The starting design was a nanobody modelled against the ribosomal silencing factor RsfS from Spirochaetota, lying against the target with its CDR loops and part of its framework.

Target sequence: MEKTVSLRDAAVQLGKLVQDHKGVDVVVLDVTGRNSWADYFVIATVTSGAHSRGLQKNIYEQLKALDLEIHPARRKLPDGDEWTLIDLGPVIVHLMTPMARGFYDLEKLWFGAPNLLAE

Starting nanobody: QVQLQESGGGLVQPGGSLRLSCAASGSLSDVIIMGWYRQAPGKQREPVAISWGPDLTNYAEPVKGRFTISRDNAQNKVYLQMNSLKPEDTAVYYCWLLKEGDEAVSWGQGTQVTVSS

Here is the predicted structure of the unmutated complex.
Amino acid sequence: MEKTVSLRDAAVQLGKLVQDHKGVDVVVLDVTGRNSWADYFVIATVTSGAHSRGLQKNIYEQLKALDLEIHPARRKLPDGDEWTLIDLGPVIVHLMTPMARGFYDLEKLWFGAPNLLAE
Amino acid sequence: QVQLQESGGGLVQPGGSLRLSCAASGSLSDVIIMGWYRQAPGKQREPVAISWGPDLTNYAEPVKGRFTISRDNAQNKVYLQMNSLKPEDTAVYYCWLLKEGDEAVSWGQGTQVTVSS
């Protein structure tokens, strides 16, 4: 039997998984053709360090099913309670507290990129 | 925490260029993210350029093609080259960075850039 998950579908499924585990204001930005780093960004608000760590565990448990993997460490990444960045190669996940998300406002960098969870 | 000091701001005519410099008090070898933010009068602080690593840089749409972030590890400096400046680029520019192991980003004090028409 054929088991095929497109990269776009994998990013959307990750976003929905984060929503299902109480991630707040989850967006999946399609940045294909807009930078050389990644094709999709999943950005969500978490309520605590424990919430962030729980989300990370759920994401890691689903990677094989989504045909994704942790990118080998090309560089050091944020891995704190206020901001965690998960590098899945063509998909990048940002988990941030409300304060960190508002303060860094990273989404302005990709103004105009489609949010795949908005429609 | 590393200390950051911006310089190179000033008054410039539209279409002109400036190079902002950000001197760090310590090595940049353990920096994981660096960038420049700006805050115009009456507006929220916004990202201008963020470098996530070599060749991994994002620019805000209004500055793409005009601004370039770079760094000099030997001198512990981060730069923002600003070309084709417009009045709407008038703001205080802040450099910032996050080192491995730090819980919070380090910010500079800012340098004023004024583009007068």
């Amino acid at each position: 039997m054929e088991k095929t998950v497109s990269l776009r579908d994998a990013a959307v499924q990750l976003g929905k998984l984060v929503q299902d585990h109480k991630g707040v204001d989850v967006v999946v930005l399609d940045v294909t053709g807009r930078n050389s780093w990644a094709d999709y960004f999943v950005i969500a608000t978490v309520t605590s360090g424990a919430h962030s760590r729980g989300l990370q565990k759920n994401i890691y448990e689903q990677l094989k099913a989504l045909d994704l993997e942790i990118h080998p460490a090309r560089r050091k990444l944020p891995d704190g309670d206020e901001w965690t960045l998960i590098d899945l190669g063509p998909v990048i996940v940002h988990l941030m507290t409300p304060m960190a998300r508002g303060f860094y406002d990273l989404e302005k960098l990709w103004f105009g990129a489609p949010n795949l969870l908005a429609e | 925490q590393v200390q950051l000091q911006e310089s190179g701001g000033g008054l410039v005519q539209p279409g002109g260029s400036l190079r902002l410099s950000c001197a760090a008090s310590g090595s940049l070898s353990d920096v994981i993210i660096m960038g420049w933010y700006r805050q115009a009068p009456g507006k929220q602080r916004e990202p201008v350029a963020i470098s996530w690593g070599p060749d991994l840089t994002n620019y805000a749409e209004p500055v793409k093609g005009r601004f370039t972030i770079s760094r000099d590890n030997a001198q512990n400096k981060v730069y923002l080259q600003m070309n084709s400046l417009k009045p709407e680029d008038t703001a205080v520019y802040y450099c910032w960075l996050l080192k491995e192991g730090d819980e919070a980003v380090s910010w500079g004090q800012g340098t004023q850039v004024t583009v007068s028409s």

Residues are numbered sequentially along each chain, not by an antibody scheme. In CDR2, W52 sat among the target's W37, W83, L85, H94 and L106. CDR1 rested against the target's K76–P78 loop, while framework residues Y37, P47 and W107 met the helical stretch from target F103 to L109. All structures and binding effects described here were computed, and only experiments could confirm them.

## Design 1: I32T and L98V

I32 in CDR1 touched the target's K76, L77 and P78, and L98 in CDR3 also touched P78. With both replaced, predicted binding was about the same, so the starting design remained the current lead. T32 reached only target L77, and V98 made no lasting contact, suggesting that the lost contacts contributed little.

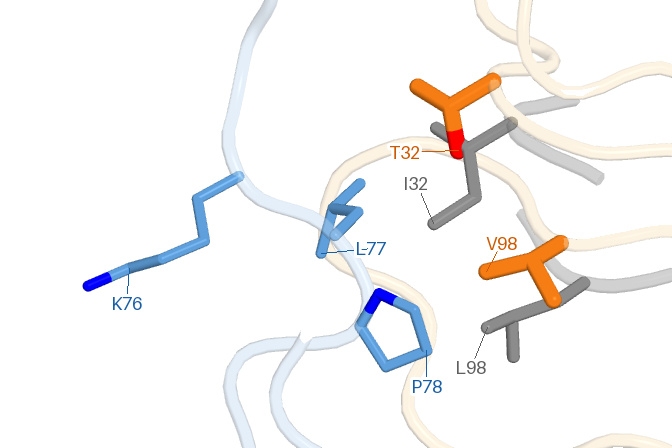
I32T and L98V near target K76, L77 and P78, with old side chains in gray, new ones in orange and target residues in blue. In every panel, a dashed line is a polar contact in that particular model; a bond that most other predictions lack is treated as absent in the text.

## Design 2: W52Y and Y59M

W52 filled the largely hydrophobic patch around target W37 and W83, while Y59, also in CDR2, grazed target L109. The variant was a far poorer predicted binder and could not be placed reliably. Tyrosine's smaller, more polar ring may have covered the patch less well, though Y59M could also have mattered.

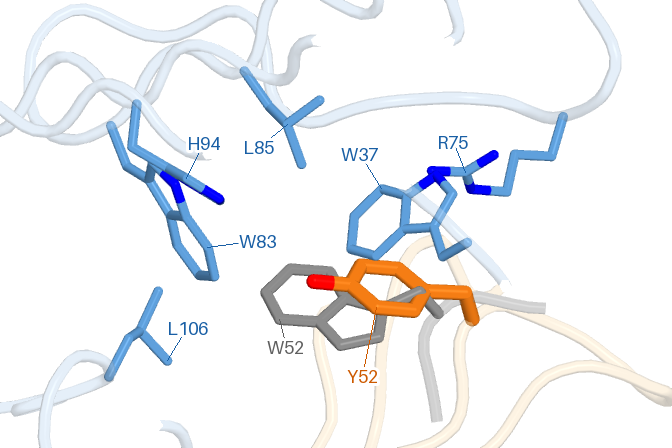
W52Y overlaid on the earlier pose, among target W37, W83, L85, H94 and L106.

## Design 3: E100S and E103T

In CDR3, E100 formed a salt bridge with target K76, and E103 brushed target E82. This design underperformed in silico, and its pose was uncertain. Serine cannot form a salt bridge, which is a plausible cause, but the two replacements were not separated.

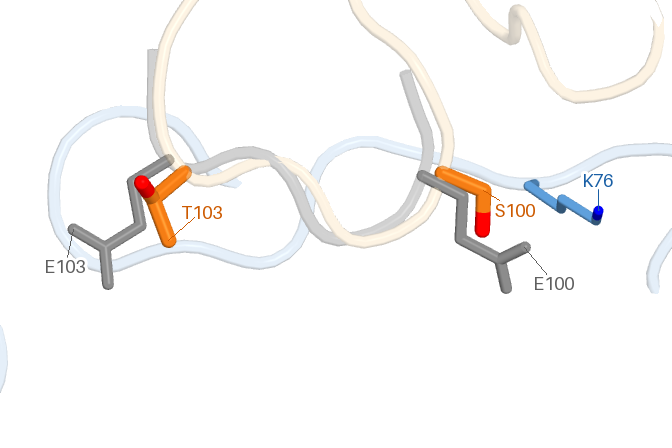
E100S and E103T overlaid on the earlier pose, with target K76.

## Design 4: D30S

D30 in CDR1 had no persistent contact with the target. Predicted binding was weaker with serine, and no dependable pose emerged. The contacts did not explain this loss.

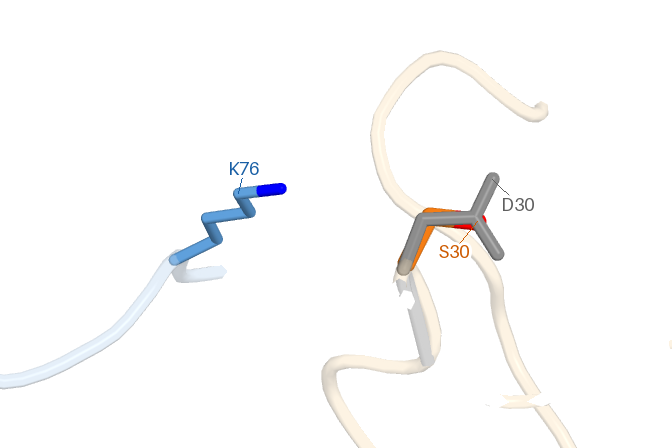
D30S overlaid on the earlier pose, with target K76.

## Design 5: L56I and N58G

In CDR2, L56 lay against target W37 and N58 against target W110. The pair underperformed badly in silico, leaving the binding mode unresolved. Glycine removes a side chain and loosens the backbone, while isoleucine branches closer to the backbone than leucine, so either might have unsettled the loop.

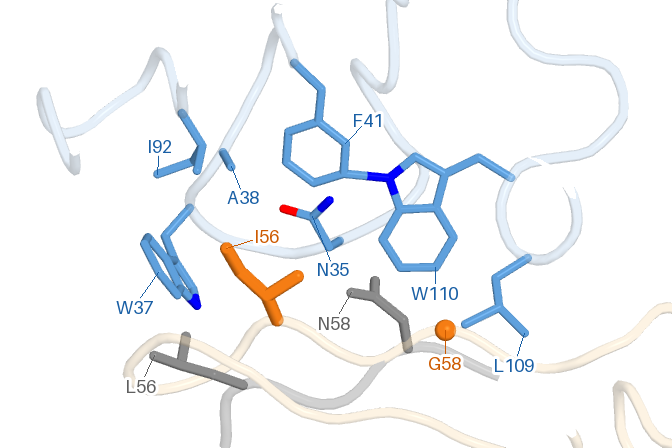
L56I and N58G near target N35, W37, L109 and W110.

## Design 6: D30S and L56F

This design combined serine at the noncontacting D30 with phenylalanine at L56, the neighbor of target W37. It was a poorer predicted binder, with no trustworthy pose. Because D30S had done similar harm alone, the result said little about an aromatic ring at position 56.

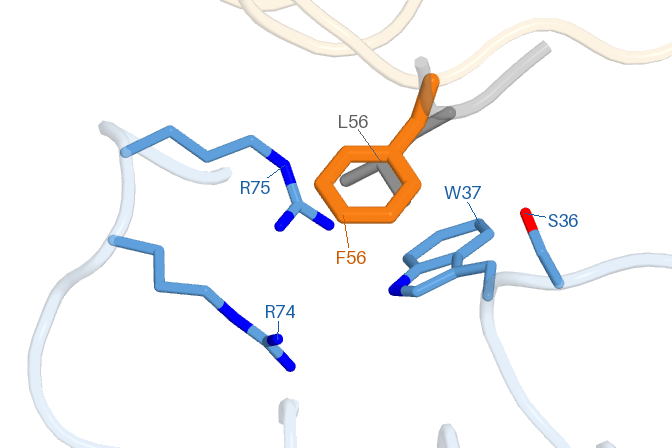
L56F overlaid on the earlier pose, near target S36, W37, R74 and R75.

## Design 7: I32K and Y59D

Both replacements introduced charges, one where I32 met target K76–P78 and one where Y59 skimmed target L109. Predicted binding weakened, and the placement was unreliable. Lysine may have been repelled by that basic loop, or aspartate may have been ill suited to a leucine neighbor.

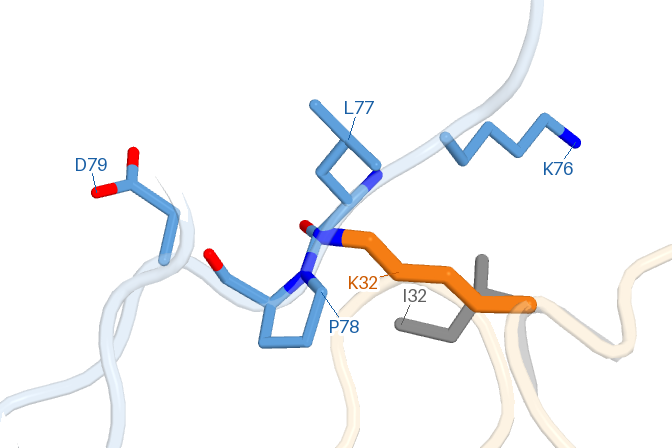
I32K overlaid on the earlier pose, beside target K76, L77, P78 and D79.

## Design 8: M34V and W52G

M34 in CDR1 made no steady contact, whereas W52 spanned the patch between target W37 and L106. Replacing them gave much weaker predicted binding and no settled pose. Losing the whole indole ring probably left that patch uncovered, although M34V may have added to the damage.

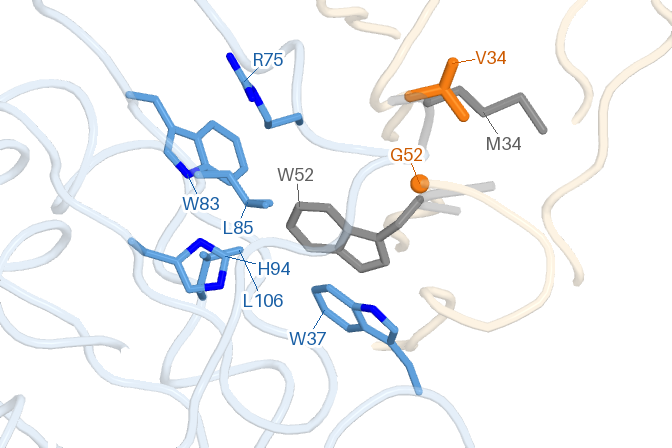
W52G and M34V, with target W37, W83, L85, H94 and L106.

## Design 9: I33F and W52M

I33 in CDR1 touched target P78 and W83, and W52 shared the W83 contact. The variant underperformed the current lead in silico and had no convincing pose. Flexible methionine may have been a poor substitute for a broad, flat ring, and phenylalanine may have crowded position 33.

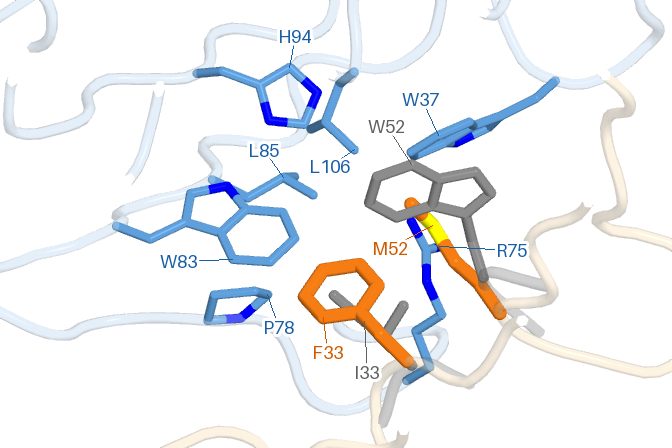
W52M and I33F overlaid on the earlier pose, near target W37, P78, W83 and L85.

## Design 10: N58Y

N58, which rested against target W110, was replaced alone. The result was a much poorer predicted binder whose position on the target was uncertain. A bulky ring probably did not fit the space between target W37 and W110.

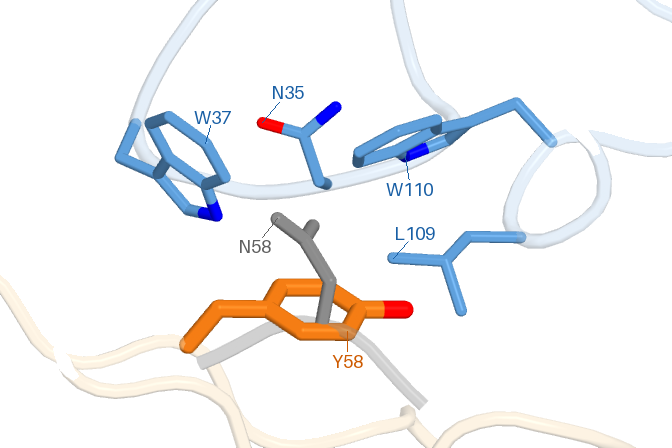
N58Y near target N35, W37, L109 and W110.

## Design 11: L56M and T57I

L56 contacted target W37, while the adjacent T57 had no regular partner. This design outperformed the start in silico and became the current lead. M56 kept the W37 contact and reached target R74, I57 lightly touched target S36 and W37, and the binder's N58 gained a hydrogen bond to W37. A closer fit of CDR2 around that tryptophan was the likely benefit, though neither replacement was tested alone.

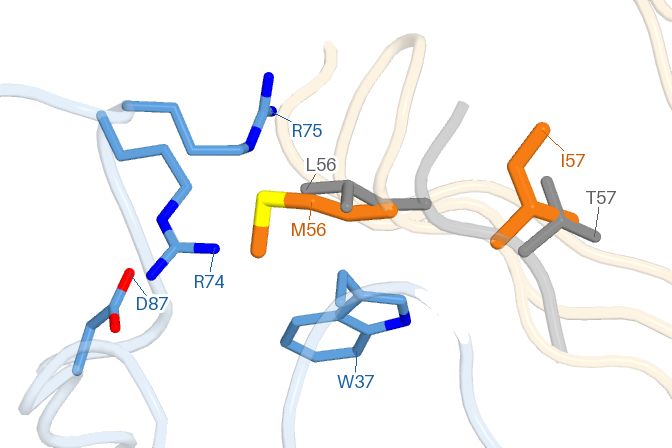
L56M and T57I near target W37, R74, R75 and D87.

## Design 12: M56Y and D102N

M56 touched target W37 and R74, and D102 in CDR3 made no stable contact. Predicted binding was stronger, and both replacements were carried forward. Y56 stayed against target W37. N102 touched target P78 and E82 and formed hydrogen bonds to E82 and the backbone of D79 and W83. The binder's Q44 gained a hydrogen bond to target K108, while N58 lost its bond to W37. Removing a negative charge may have let CDR3 approach the acidic loop, but tyrosine could share the credit.

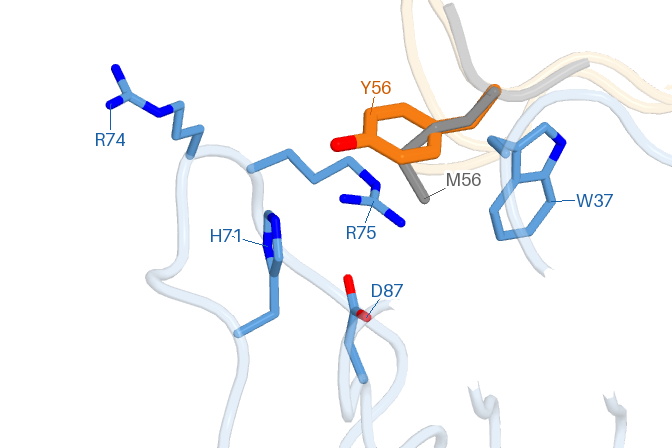
M56Y near target W37, H71, R74, R75 and D87.

## Design 13: I32R

I32 still lay along target K76, L77 and P78. With arginine there, the design underperformed by a wide margin in silico. R32 kept the L77 contact and formed a salt bridge with target D87, but it came close to the positively charged R74. The binder's N102 also lost its hydrogen bonds to target E82 and W83. Repulsion and these losses apparently outweighed the new bridge, consistent with the earlier lysine result.

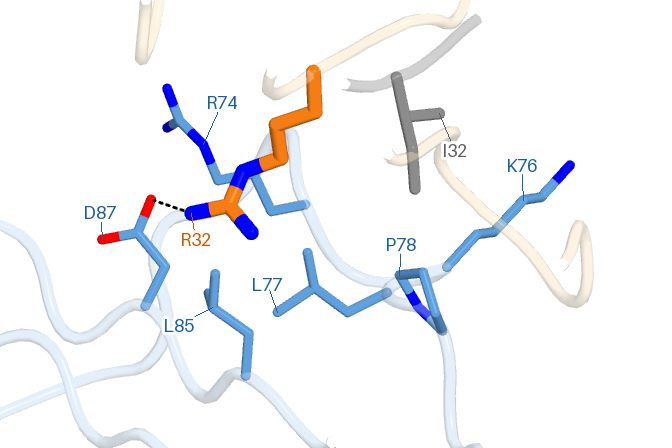
I32R among target R74, K76, L77, P78 and D87.

## Design 14: N58S

In the current lead, N58 touched target W37 and W110. Serine made a better predicted binder, which took over the lead. S58 formed hydrogen bonds to target N35 and W37, and the backbone of the binder's I57 gained one to W37. A short hydroxyl side chain seemed to let the loop settle closer, offering bonds that glycine's missing side chain could not, without tyrosine's bulk.

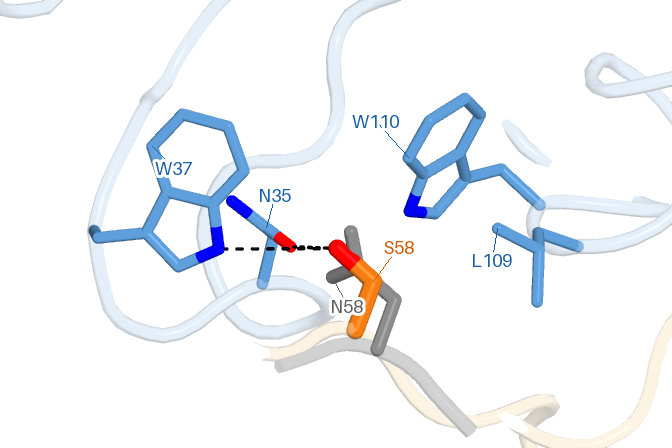
N58S near target N35, W37, L109 and W110.

## Design 15: I50V and W52I

I50 in CDR2 rested on target L109, and W52 occupied its usual patch, with a backbone hydrogen bond to target R75. Predicted binding fell sharply. The nanobody adopted a different pose, with V50 against target F103 and Y104, and I52 against Y104 and L109. The smaller side chains probably could not hold the original arrangement.

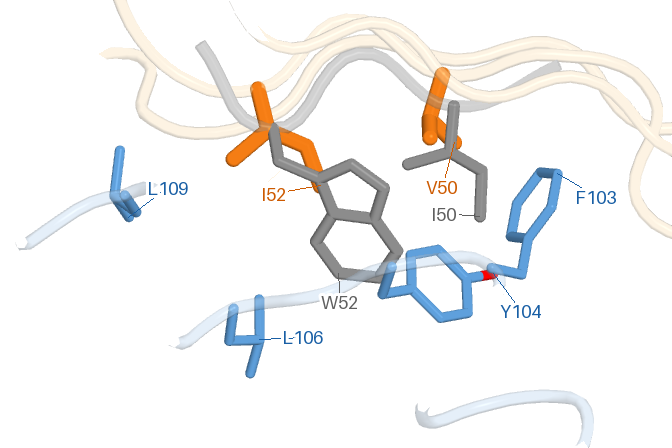
W52I and I50V with the old binder overlaid on the new pose, near target F103, Y104, L106 and L109.

## Design 16: I33V and V105P

I33 touched target P78 and W83, while V105 in CDR3 no longer had a steady partner. The variant outperformed the current lead in silico and replaced it. V33 kept both contacts, and P105 lay against target F103 and Y104. Framework R45 gained contact with target F103 and a backbone hydrogen bond to K108. Some packing around target L77, P78 and W83 was lost, and the binder's E103 approached the like-charged target E82. Proline may have stiffened CDR3 against the aromatic pair, though its effect was not separated from valine's.

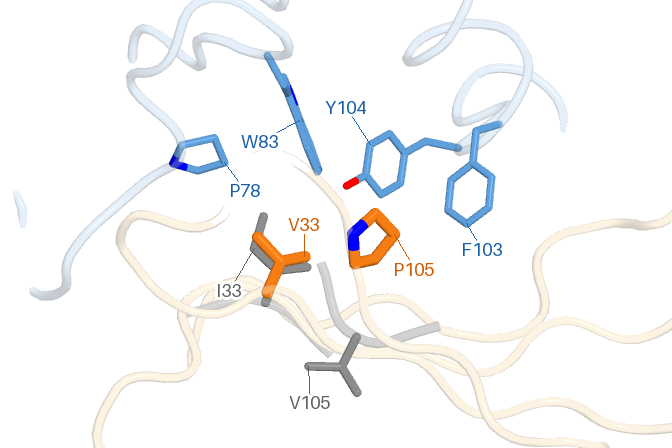
I33V and V105P near target P78, W83, F103 and Y104.

## Design 17: G53F and S58D

G53 in CDR2 had no consistent contact, and S58 was hydrogen bonded to target N35 and W37. Together the replacements gave a poorer predicted binder. D58 kept both bonds and F53 only brushed target R75 and K76, but the binder lost its I57 backbone bond to W37 and its Q44 bond to K108. Added bulk at 53 or charge at 58 may have displaced the loop.

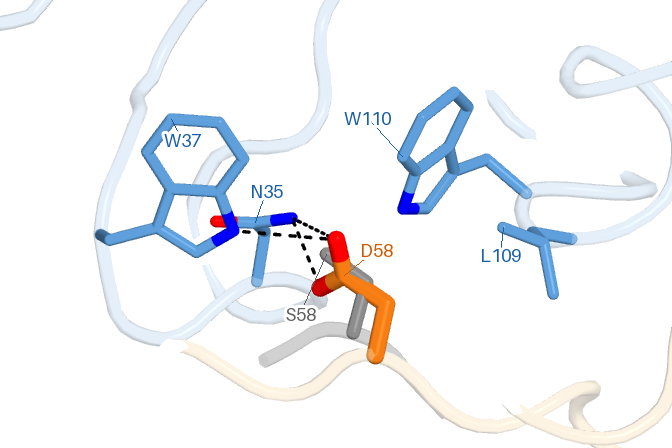
S58D near target N35, W37, L109 and W110.

## Design 18: V33N and Y56M

V33 touched target P78 and W83, and Y56 lay against target W37. Predicted binding was far weaker. N33 retained only W83, M56 touched W37 and L77, and the binder's R45 lost its packing against target F103. Methionine at 56 had served in an earlier lead, so a polar amide in the hydrophobic spot at 33 was the likelier cause, though it was not isolated.

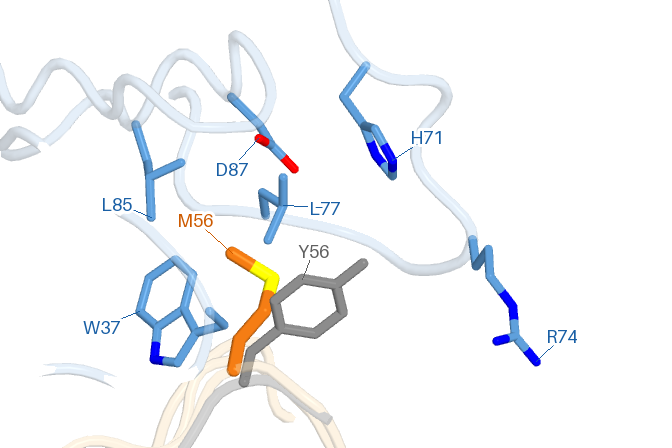
Y56M near target W37, H71, R74, L77 and L85.

## The overall result

Design 16 was the best, carrying I33V, L56Y, T57I, N58S, D102N and V105P. It was a far better predicted binder than the start, with a confidently modelled interface.

Final nanobody: QVQLQESGGGLVQPGGSLRLSCAASGSLSDVIVMGWYRQAPGKQREPVAISWGPDYISYAEPVKGRFTISRDNAQNKVYLQMNSLKPEDTAVYYCWLLKEGNEAPSWGQGTQVTVSS

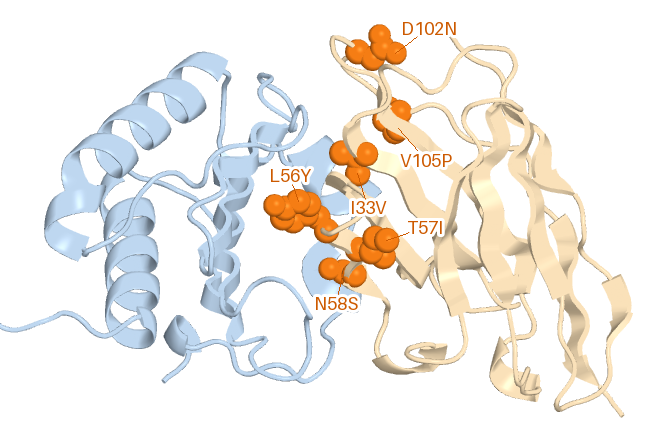
The final complex, with the target in pale blue, the binder in pale orange and side chains that differ from the start as orange spheres.

## What this target wants

The predictions favored tryptophan at binder position 52, covering target W37, W83, L85, H94 and L106. Every design that replaced it fared worse, although each carried a second replacement. Nearby, they favored tyrosine or methionine at 56, isoleucine at 57 and a small, neutral hydrogen bonder at 58, where serine alone improved predicted binding.

Along the target's K76–W83 stretch, the preferred combination was an uncharged residue at binder position 32, a compact hydrophobic one at 33, glutamate at 100 to pair with target K76, and asparagine at 102, though the last one's contacts did not persist in the final model. Against target F103–L109, the best design used P105 and I50 alongside framework Y37, Q44, R45, P47 and W107.

The predictions argued against positive charge at binder position 32, bulk at 58 and serine in place of D30, and less directly against a polar side chain at 33 or anything smaller than tryptophan at 52.